Engineer: The target is the replication restart DNA helicase PriA.

Target sequence: MVIYTCPYCGVELKSENGAYYCCFCEMSITTEDAQENGERKQIPFLLSNVTISDAEENTIQLMQRSTNDLIVMLRLVRQKRANFYNYLRVLNKANEEKRDFQEHAAISGKDYEYWTRKAWVLENILRDRTGVFPEKITDDYLLSLSMRADKINGKSMKIRAKKQTIKDT

Starting minibinder: SVEESVEYLMRIARRKIAAARASGGSSDDDDGFVFADEEGLSDEGVAEQERTMRTYLQPLAESIAAASQ

The predicted pose of the binder on its target:
Amino acid sequence: MVIYTCPYCGVELKSENGAYYCCFCEMSITTEDAQENGERKQIPFLLSNVTISDAEENTIQLMQRSTNDLIVMLRLVRQKRANFYNYLRVLNKANEEKRDFQEHAAISGKDYEYWTRKAWVLENILRDRTGVFPEKITDDYLLSLSMRADKINGKSMKIRAKKQTIKDT
Amino acid sequence: SVEESVEYLMRIARRKIAAARASGGSSDDDDGFVFADEEGLSDEGVAEQERTMRTYLQPLAESIAAASQ
Repeated sequence: MVIYTCPYCGVELKSENGAYYCCFCEMSITTEDAQENGERKQIPFLLSNVTISDAEENTIQLMQRSTNDLIVMLRLVRQKRANFYNYLRVLNKANEEKRDFQEHAAISGKDYEYWTRKAWVLENILRDRTGVFPEKITDDYLLSLSMRADKINGKSMKIRAKKQTIKDT
Repeated sequence: SVEESVEYLMRIARRKIAAARASGGSSDDDDGFVFADEEGLSDEGVAEQERTMRTYLQPLAESIAAASQ
């Protein structure tokens, strides 16, 4: 039999007016968030689910993303920012010589500003959550995050029946 | 031509990349390129930057060729 459980504490949920209620957490749980048999809410594998287009979400939407997703987004956004800065430098140099690229240099500068502000949004959300944000996001750093996420997603929130086999109370 | 304009812009980009590599990413040159991480200074990172730059510059060179009438 399938038992719907809280994604946070694993307790069996009570059905209430088309939704669920967790008595331990004292909160309503949506049907989308309810889990089965003490499982955790599945969070997508970090490296497989984040794209640069995700970073174009507004700040409120970004605040609802997992910390690991925000870290991957920050790496992507920092690369976009650097790209537009570098494009701007090339176009500015060409403008000094021919003056054919002024409008395009202005567009590249506007895009640089946009991605700079996106980087700040992500950094501040991370700082608010954890007190810091990473100054460097290397491949090794991301790999370690994905390995930890895989371990956590696989851990069940069931109270172990092992006590029944070792001691009885 | 469009191809000549792209190669002109790519020469500028390559000079700036080379300057950034020579300084180890630390430069007081106000024309220097910025890399998001140290991987951008590797051979693989530079190749990716050049590919990305060419992809961005191609339509701009086409726009310039059209505007030069």

Analyst: Every structure and binding outcome here is a computed prediction, not a measurement.

Engineer: Does phenylalanine in place of the binder's Tyr56 strengthen or weaken the predicted complex?

Analyst: Neither, so the starting design remains the current lead. On the binder's second helix, phenylalanine still rests against target Phe84 and Tyr87. It loses tyrosine's hydrogen bond to target Ser108, suggesting that the hydroxyl is dispensable.

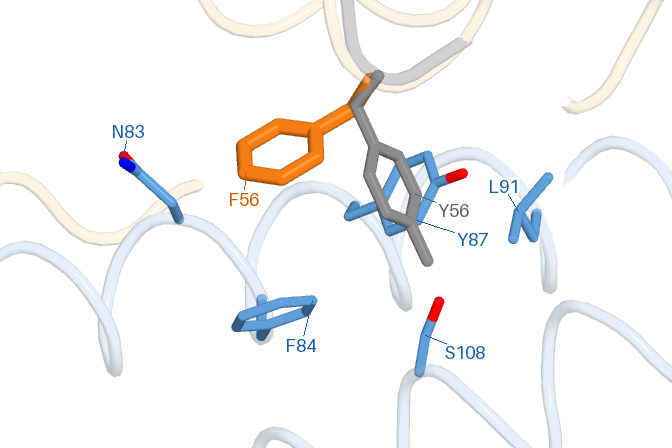
Phenylalanine (orange) in place of binder Tyr56 (gray), with target residues including Phe84, Tyr87 and Ser108 in blue. Throughout, dashed lines are the polar contacts of just the one model drawn; only those that persist from model to model count as bonds in the text.

Engineer: What happens to predicted affinity with tyrosine in place of Asp30, phenylalanine in place of both Gly32 and Val34, and valine in place of Tyr56?

Analyst: It falls sharply, and no reliable binding arrangement emerges. Previously, the binder's loop made backbone hydrogen bonds to target Arg89 and Asn86. Crowding that loop or removing the ring at 56 could be responsible.

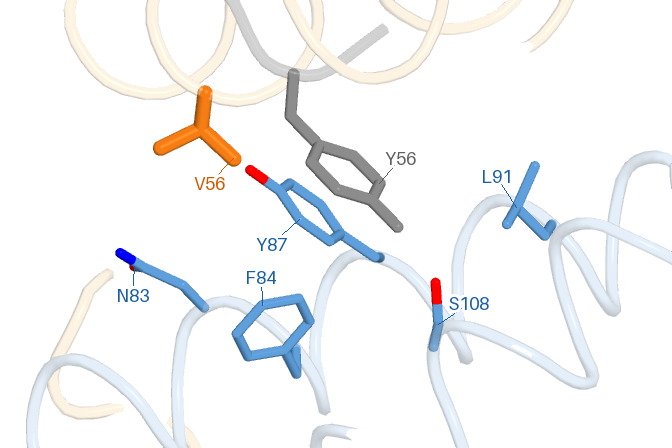
Valine in place of binder Tyr56, with target Phe84, Tyr87 and Ser108.

Engineer: Suppose the binder has asparagine in place of Tyr8, glutamine in place of Asp37, isoleucine in place of Tyr56 and tyrosine in place of Leu60. Is that an upgrade?

Analyst: No, a large predicted downgrade, with no dependable placement. In the current lead, Tyr8 hydrogen-bonds to target Glu97, and Leu60 lies against target Leu91 and His104. Both helices change together, so the cause is unresolved.

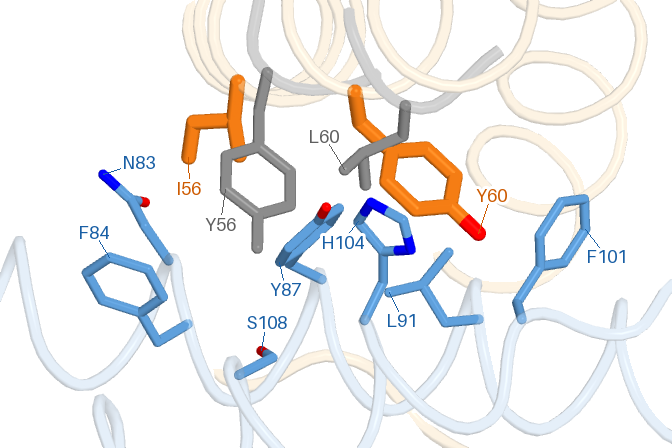
Tyrosine in place of binder Leu60 and isoleucine in place of Tyr56, with target Phe84, Tyr87, Leu91 and His104.

Engineer: Do alanine in place of Asp37, aspartate in place of Glu38, isoleucine in place of Met53 and glutamine in place of Ser63 tighten or loosen the modelled complex?

Analyst: Neither; it is about unchanged. Binder residue 38 loses its salt bridge to target Lys136, and residue 53 keeps target Tyr87 but leaves Asn86 and Val90. A new hydrogen bond from Gln63 to target His104 may compensate.

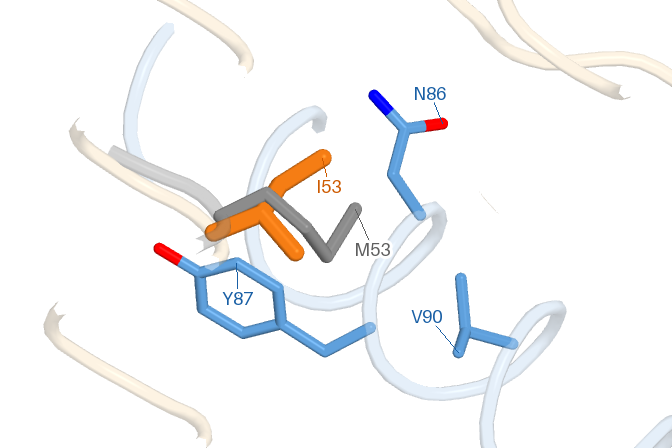
Isoleucine in place of binder Met53, with target Asn86, Tyr87 and Val90.

Engineer: With tyrosine in place of Ile12, isoleucine in place of Gly32, and tryptophan in place of both Asp31 and Ala36, is binding tightened or loosened?

Analyst: Loosened, by the look of the prediction. The binder shifts, its residue 12 leaves target Ala94, and residue 31 trades a salt bridge with target Arg89 for packing. The added bulk may not fit the original orientation.

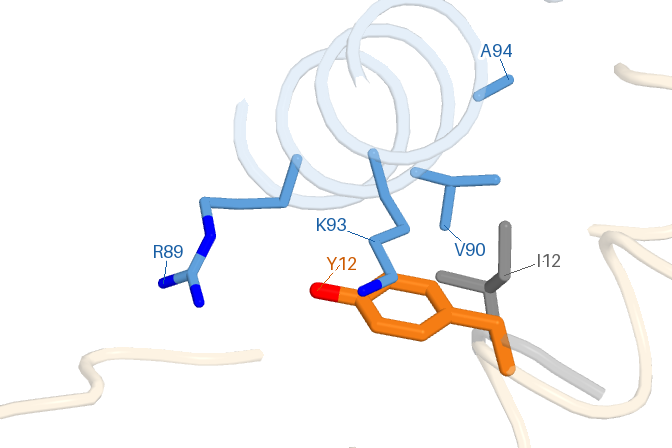
Tyrosine in place of binder Ile12, with target Val90, Lys93 and Ala94.

Engineer: Do isoleucine in place of Leu9, leucine in place of Ala13, arginine in place of Lys16 and lysine in place of Leu60 strengthen or weaken the complex?

Analyst: They weaken it in the model. Lys60 gives up leucine's contacts with target Leu91 and His104, and binder Tyr56 loses target Tyr87 and Ser108. A charge at 60 plausibly suits this patch poorly, though the other substitutions may contribute.

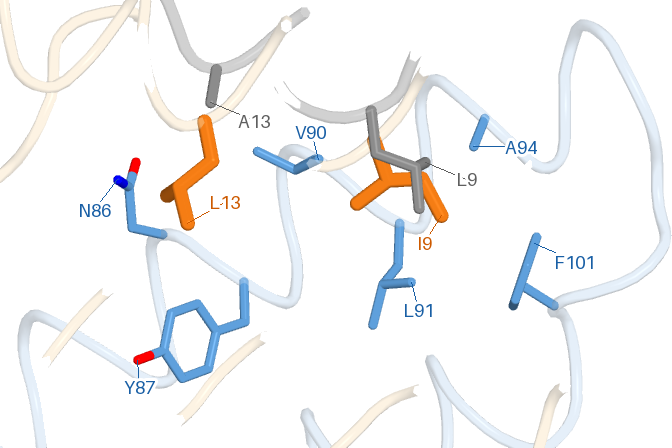
Isoleucine in place of binder Leu9 and leucine in place of Ala13, with target Val90, Ala94 and Phe101.

Engineer: What does arginine in place of Ser5 do to affinity?

Analyst: It raises predicted affinity, and this mutant becomes the current lead. Serine, early in the binder's first helix, had no consistent partner. Arginine reaches a target loop, forming a salt bridge with Asp100 and lying against Phe101. Its length and positive charge probably explain the gain, although contacts elsewhere also rearrange.

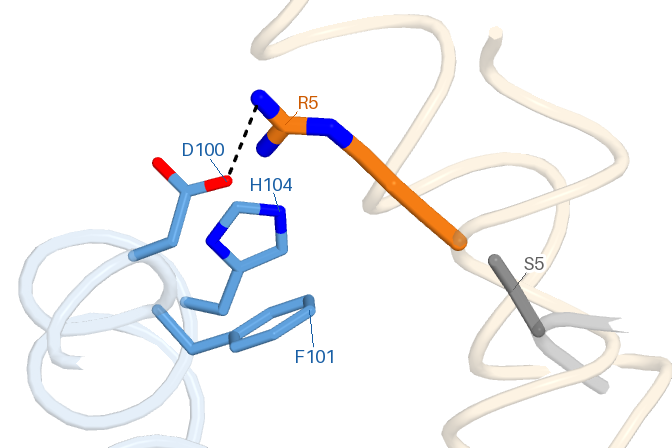
Arginine in place of binder Ser5, with target Asp100, Phe101 and His104.

Engineer: Suppose the binder takes valine in place of Met53. Is that an upgrade?

Analyst: No, more of a wash in the prediction. The shorter side chain keeps target Tyr87 and loses Asn86 and Val90, so methionine's extra reach appears to add little.

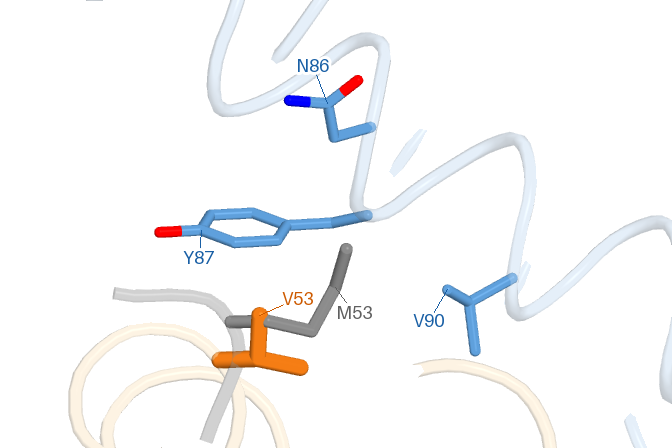
Valine in place of binder Met53, with target Asn86, Tyr87 and Val90.

Engineer: In the model, does lysine in place of Leu9 tighten or loosen the complex?

Analyst: It loosens it greatly, leaving the binder's position uncertain. Leucine sat among target Val90, Leu91 and Phe101, and burying a charge in that hydrophobic patch is likely costly.

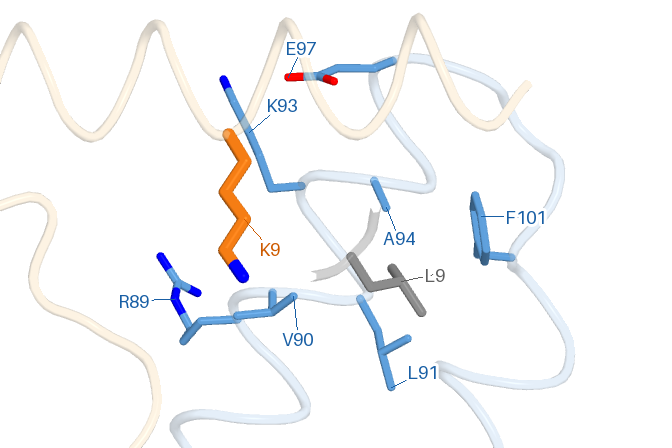
Lysine in place of binder Leu9, overlaid on the earlier pose, with target Val90, Leu91 and Phe101.

Engineer: With tyrosine in place of Phe33, aspartate in place of Glu38, valine in place of Ile64 and asparagine in place of Ser68, is binding tightened or loosened?

Analyst: Tightened, as modelled, and all four join Arg5 in the current lead. Binder residue 64 moves from target Glu103, His104 and Ile107 to Asp100 and Phe101, while Asn68 grazes Asp100. Residue 38, previously unengaged, meets target Thr138, though near the like-charged Asp139. Tyr33 keeps target Asn86 but loses Val90. No single substitution can take the credit.

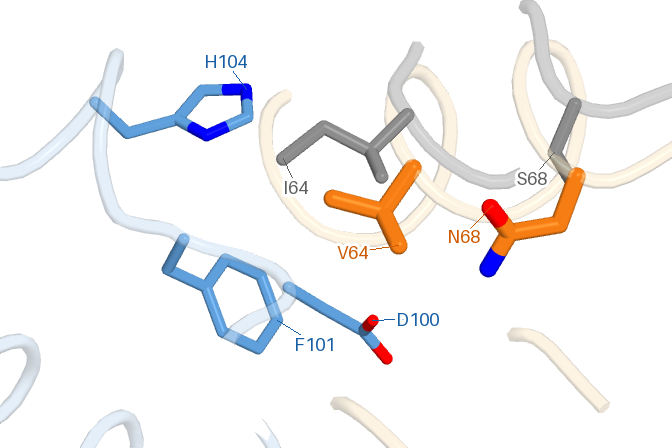
Valine in place of binder Ile64 and asparagine in place of Ser68, with the old binder overlaid on the new pose beside target Asp100, Phe101 and His104.

Engineer: Do methionine in place of Val34, arginine in place of both Glu39 and Met53, and phenylalanine in place of Tyr56 strengthen or weaken the complex?

Analyst: They weaken the predicted complex severely, and no trustworthy arrangement remains. Binder Glu39 had hydrogen-bonded to target Gln79, and Met53 lay against target Tyr87 and Val90. Phenylalanine at 56 was tolerated earlier, which points tentatively toward the new charges or the longer residue 34.

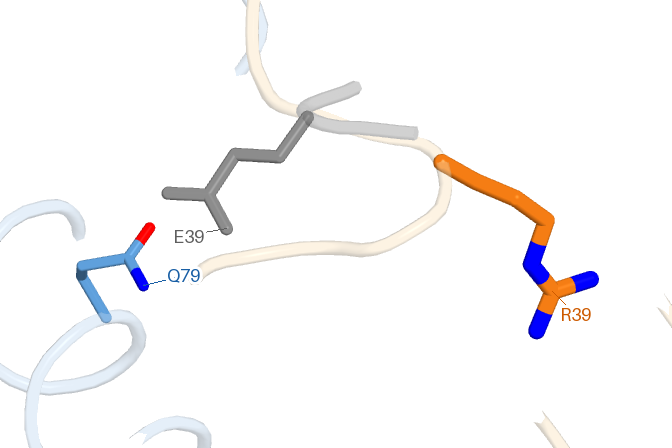
Arginine in place of binder Glu39, overlaid on the earlier pose, with target Gln79.

Engineer: What do serine in place of Asp28, tyrosine in place of Asp31, glutamine in place of Tyr56 and asparagine in place of Ser63 do to affinity?

Analyst: They greatly reduce predicted affinity. Binder Gln56 keeps target Tyr87 but loses Phe84 and Ser108. The other replaced residues only brushed the target, making the missing ring the likeliest cause, though binder Asp30 also loses its backbone hydrogen bond to target Arg89.

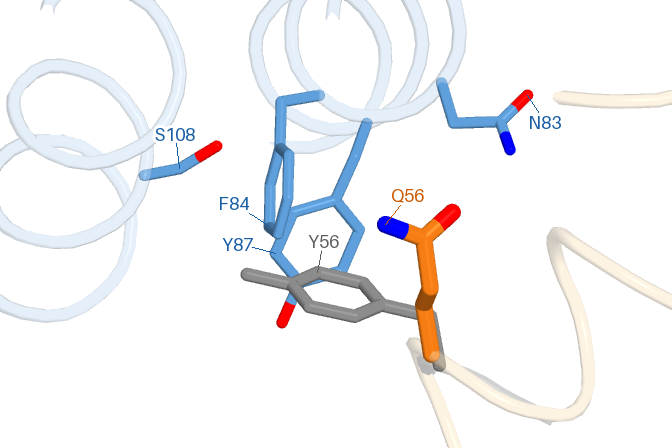
Glutamine in place of binder Tyr56, with target Phe84, Tyr87 and Ser108.

Engineer: Suppose the binder carries serine in place of Arg5, arginine in place of Lys16, glutamate in place of Ala36 and isoleucine in place of Thr52. Is that an upgrade?

Analyst: No, a steep predicted downgrade, without a credible docked position. Serine cannot keep the salt bridge to target Asp100, and glutamate adds bulk and charge where alanine met target Gln79. The separate effects are unknown.

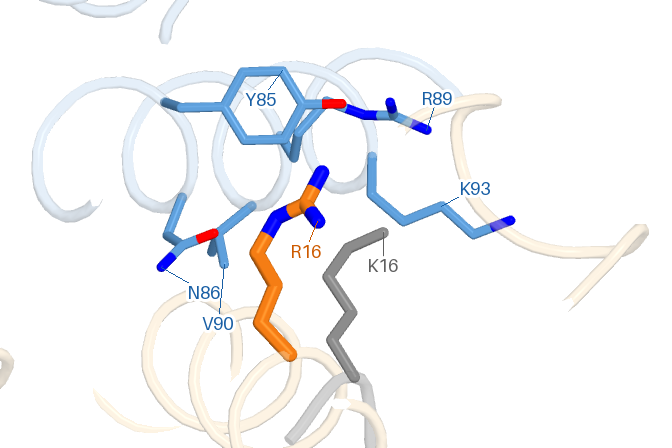
Arginine in place of binder Lys16, overlaid on the earlier pose, with target Arg89, Val90 and Lys93.

Engineer: Does isoleucine in place of Tyr56, alone, tighten or loosen the modelled complex?

Analyst: It loosens it greatly. Isoleucine retains target Tyr87 but loses Phe84 and the hydrogen bond to Ser108. Since phenylalanine did without that bond, the important feature seems to be an aromatic ring spanning both target rings.

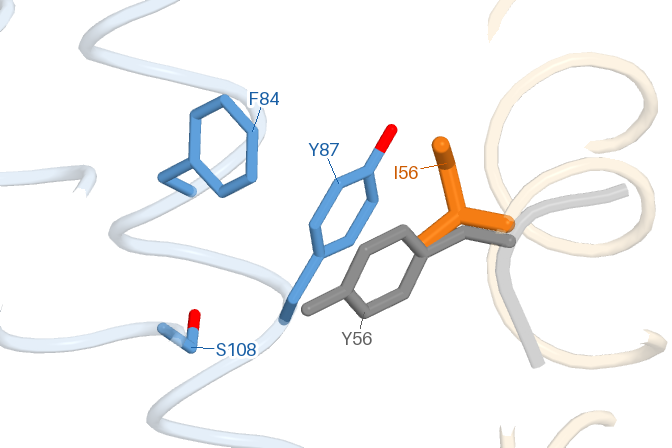
Isoleucine in place of binder Tyr56, with target Phe84, Tyr87 and Ser108.

Engineer: With isoleucine in place of both Lys16 and Glu39, asparagine in place of Asp38 and alanine in place of Leu60, is binding tightened or loosened?

Analyst: Loosened, going by the prediction. Like-charge pairings with target Arg89 and Asp139 disappear, but so do binder residue 39's hydrogen bond to target Gln79 and residue 60's contact with target Leu91. Those losses may outweigh any relief from repulsion.

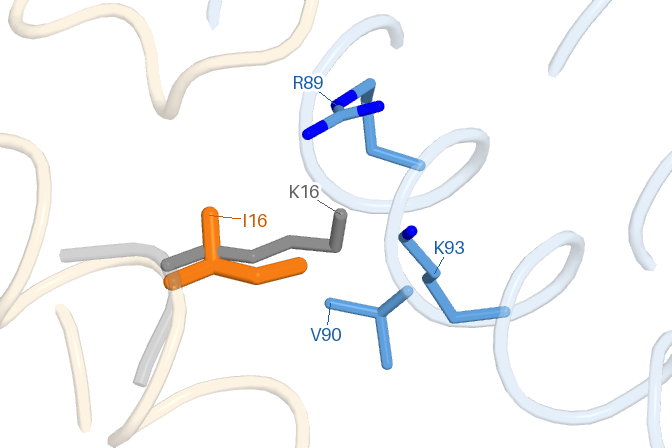
Isoleucine in place of binder Lys16, with target Arg89, Val90 and Lys93.

Engineer: Does threonine in place of Gln49 strengthen or weaken the complex?

Analyst: It weakens the computed complex. Glutamine, on the binder's second helix, only skimmed target Gln79, Asn83 and Asn86, and threonine has no lasting contact. Such light contacts do not readily explain the loss.

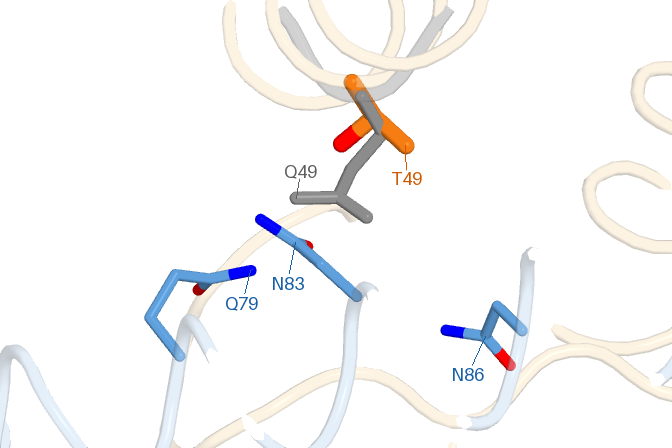
Threonine in place of binder Gln49, with target Gln79, Asn83 and Asn86.

Engineer: What happens to affinity with tryptophan in place of both Asp30 and Met53, asparagine in place of Ala36 and valine in place of Leu57?

Analyst: Predicted affinity drops steeply, and the binder cannot be placed with confidence. Tryptophan may be too large for methionine's spot against target Asn86, Tyr87 and Val90, but the loop substitutions could also disturb contacts with target Arg89 and Gln79.

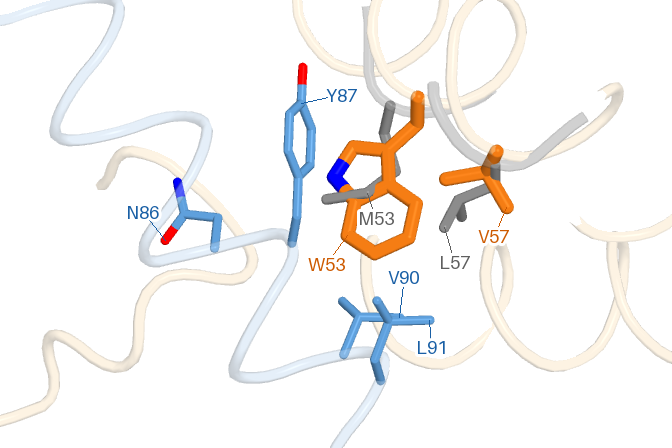
Tryptophan in place of binder Met53 and valine in place of Leu57, overlaid on the earlier pose, with target Tyr87, Val90 and Leu91.

Engineer: Would tyrosine in place of Leu9 be an upgrade?

Analyst: No, a predicted downgrade. The side chain exchanges target Val90 and Phe101 for Leu91, Ala94 and a hydrogen bond to Glu103. The binder's first helix gains salt bridges, but Tyr56, Leu60 and Val64 on its second all lose contacts. The larger ring may keep the helices from seating together.

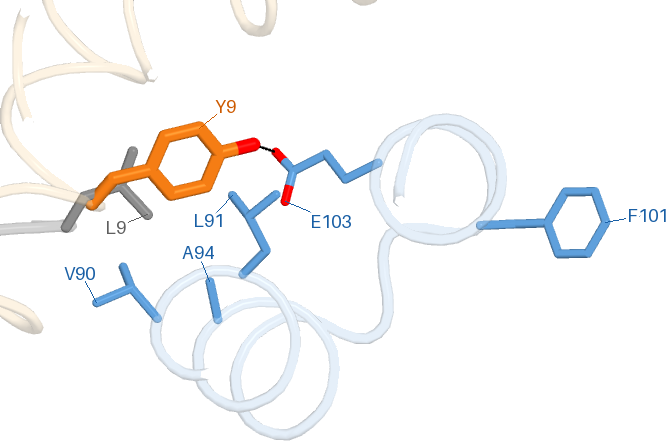
Tyrosine in place of binder Leu9, with target Val90, Leu91, Ala94, Phe101 and Glu103.

Engineer: In the model, does lysine in place of Arg5 tighten or loosen the complex?

Analyst: Neither appreciably, so the current lead keeps arginine. Lysine preserves the salt bridge to target Asp100 despite nearing target Lys98, suggesting that either long, positive side chain serves.

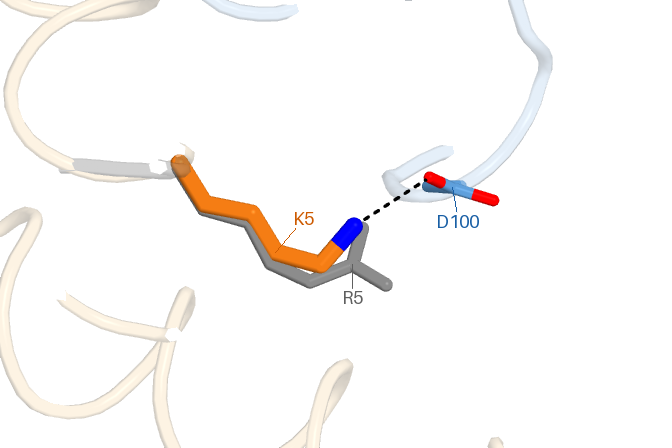
Lysine in place of binder Arg5, with target Asp100.

Engineer: Which design is best overall?

Analyst: The one with arginine in place of Ser5, tyrosine in place of Phe33, aspartate in place of Glu38, valine in place of Ile64 and asparagine in place of Ser68. It is predicted to bind far better than the start, with a confidently modelled interface.

Its sequence: SVEERVEYLMRIARRKIAAARASGGSSDDDDGYVFADDEGLSDEGVAEQERTMRTYLQPLAESVAAANQ

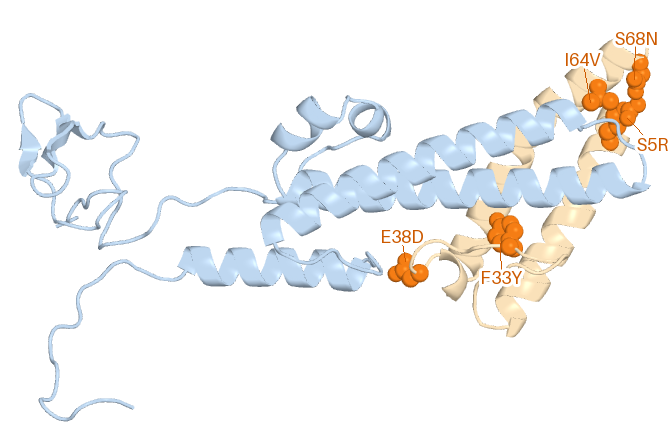
The whole final complex, with the target pale blue, the binder pale orange and side chains that differ from the start as orange spheres.

Engineer: What does this target want from a binder?

Analyst: The predictions favor two helices covering the target's hydrophobic surface. On the binder's first helix, they favor a positive residue at 5 for target Asp100, and leucine at 9 against target Val90 and Phe101. Binder Tyr8 and Ile12 add packing around target Ala94. On the second, they favor an aromatic ring at 56 against target Phe84 and Tyr87, glutamine over threonine at 49, and probably leucine at 60. Position 53 accepts methionine or a smaller hydrophobic residue such as valine.

The binder's loop adds hydrogen bonds to target Gln79, Asn86 and Arg89. Its Tyr33 and Asp38, together with Val64 and Asn68, are supported only as a group.

The predictions argue against lysine or tyrosine at binder position 9 and against losing the ring at 56. Bulky loop substitutions and positive charges at 53 or 60 also look risky, though that evidence comes only from mutants with several substitutions.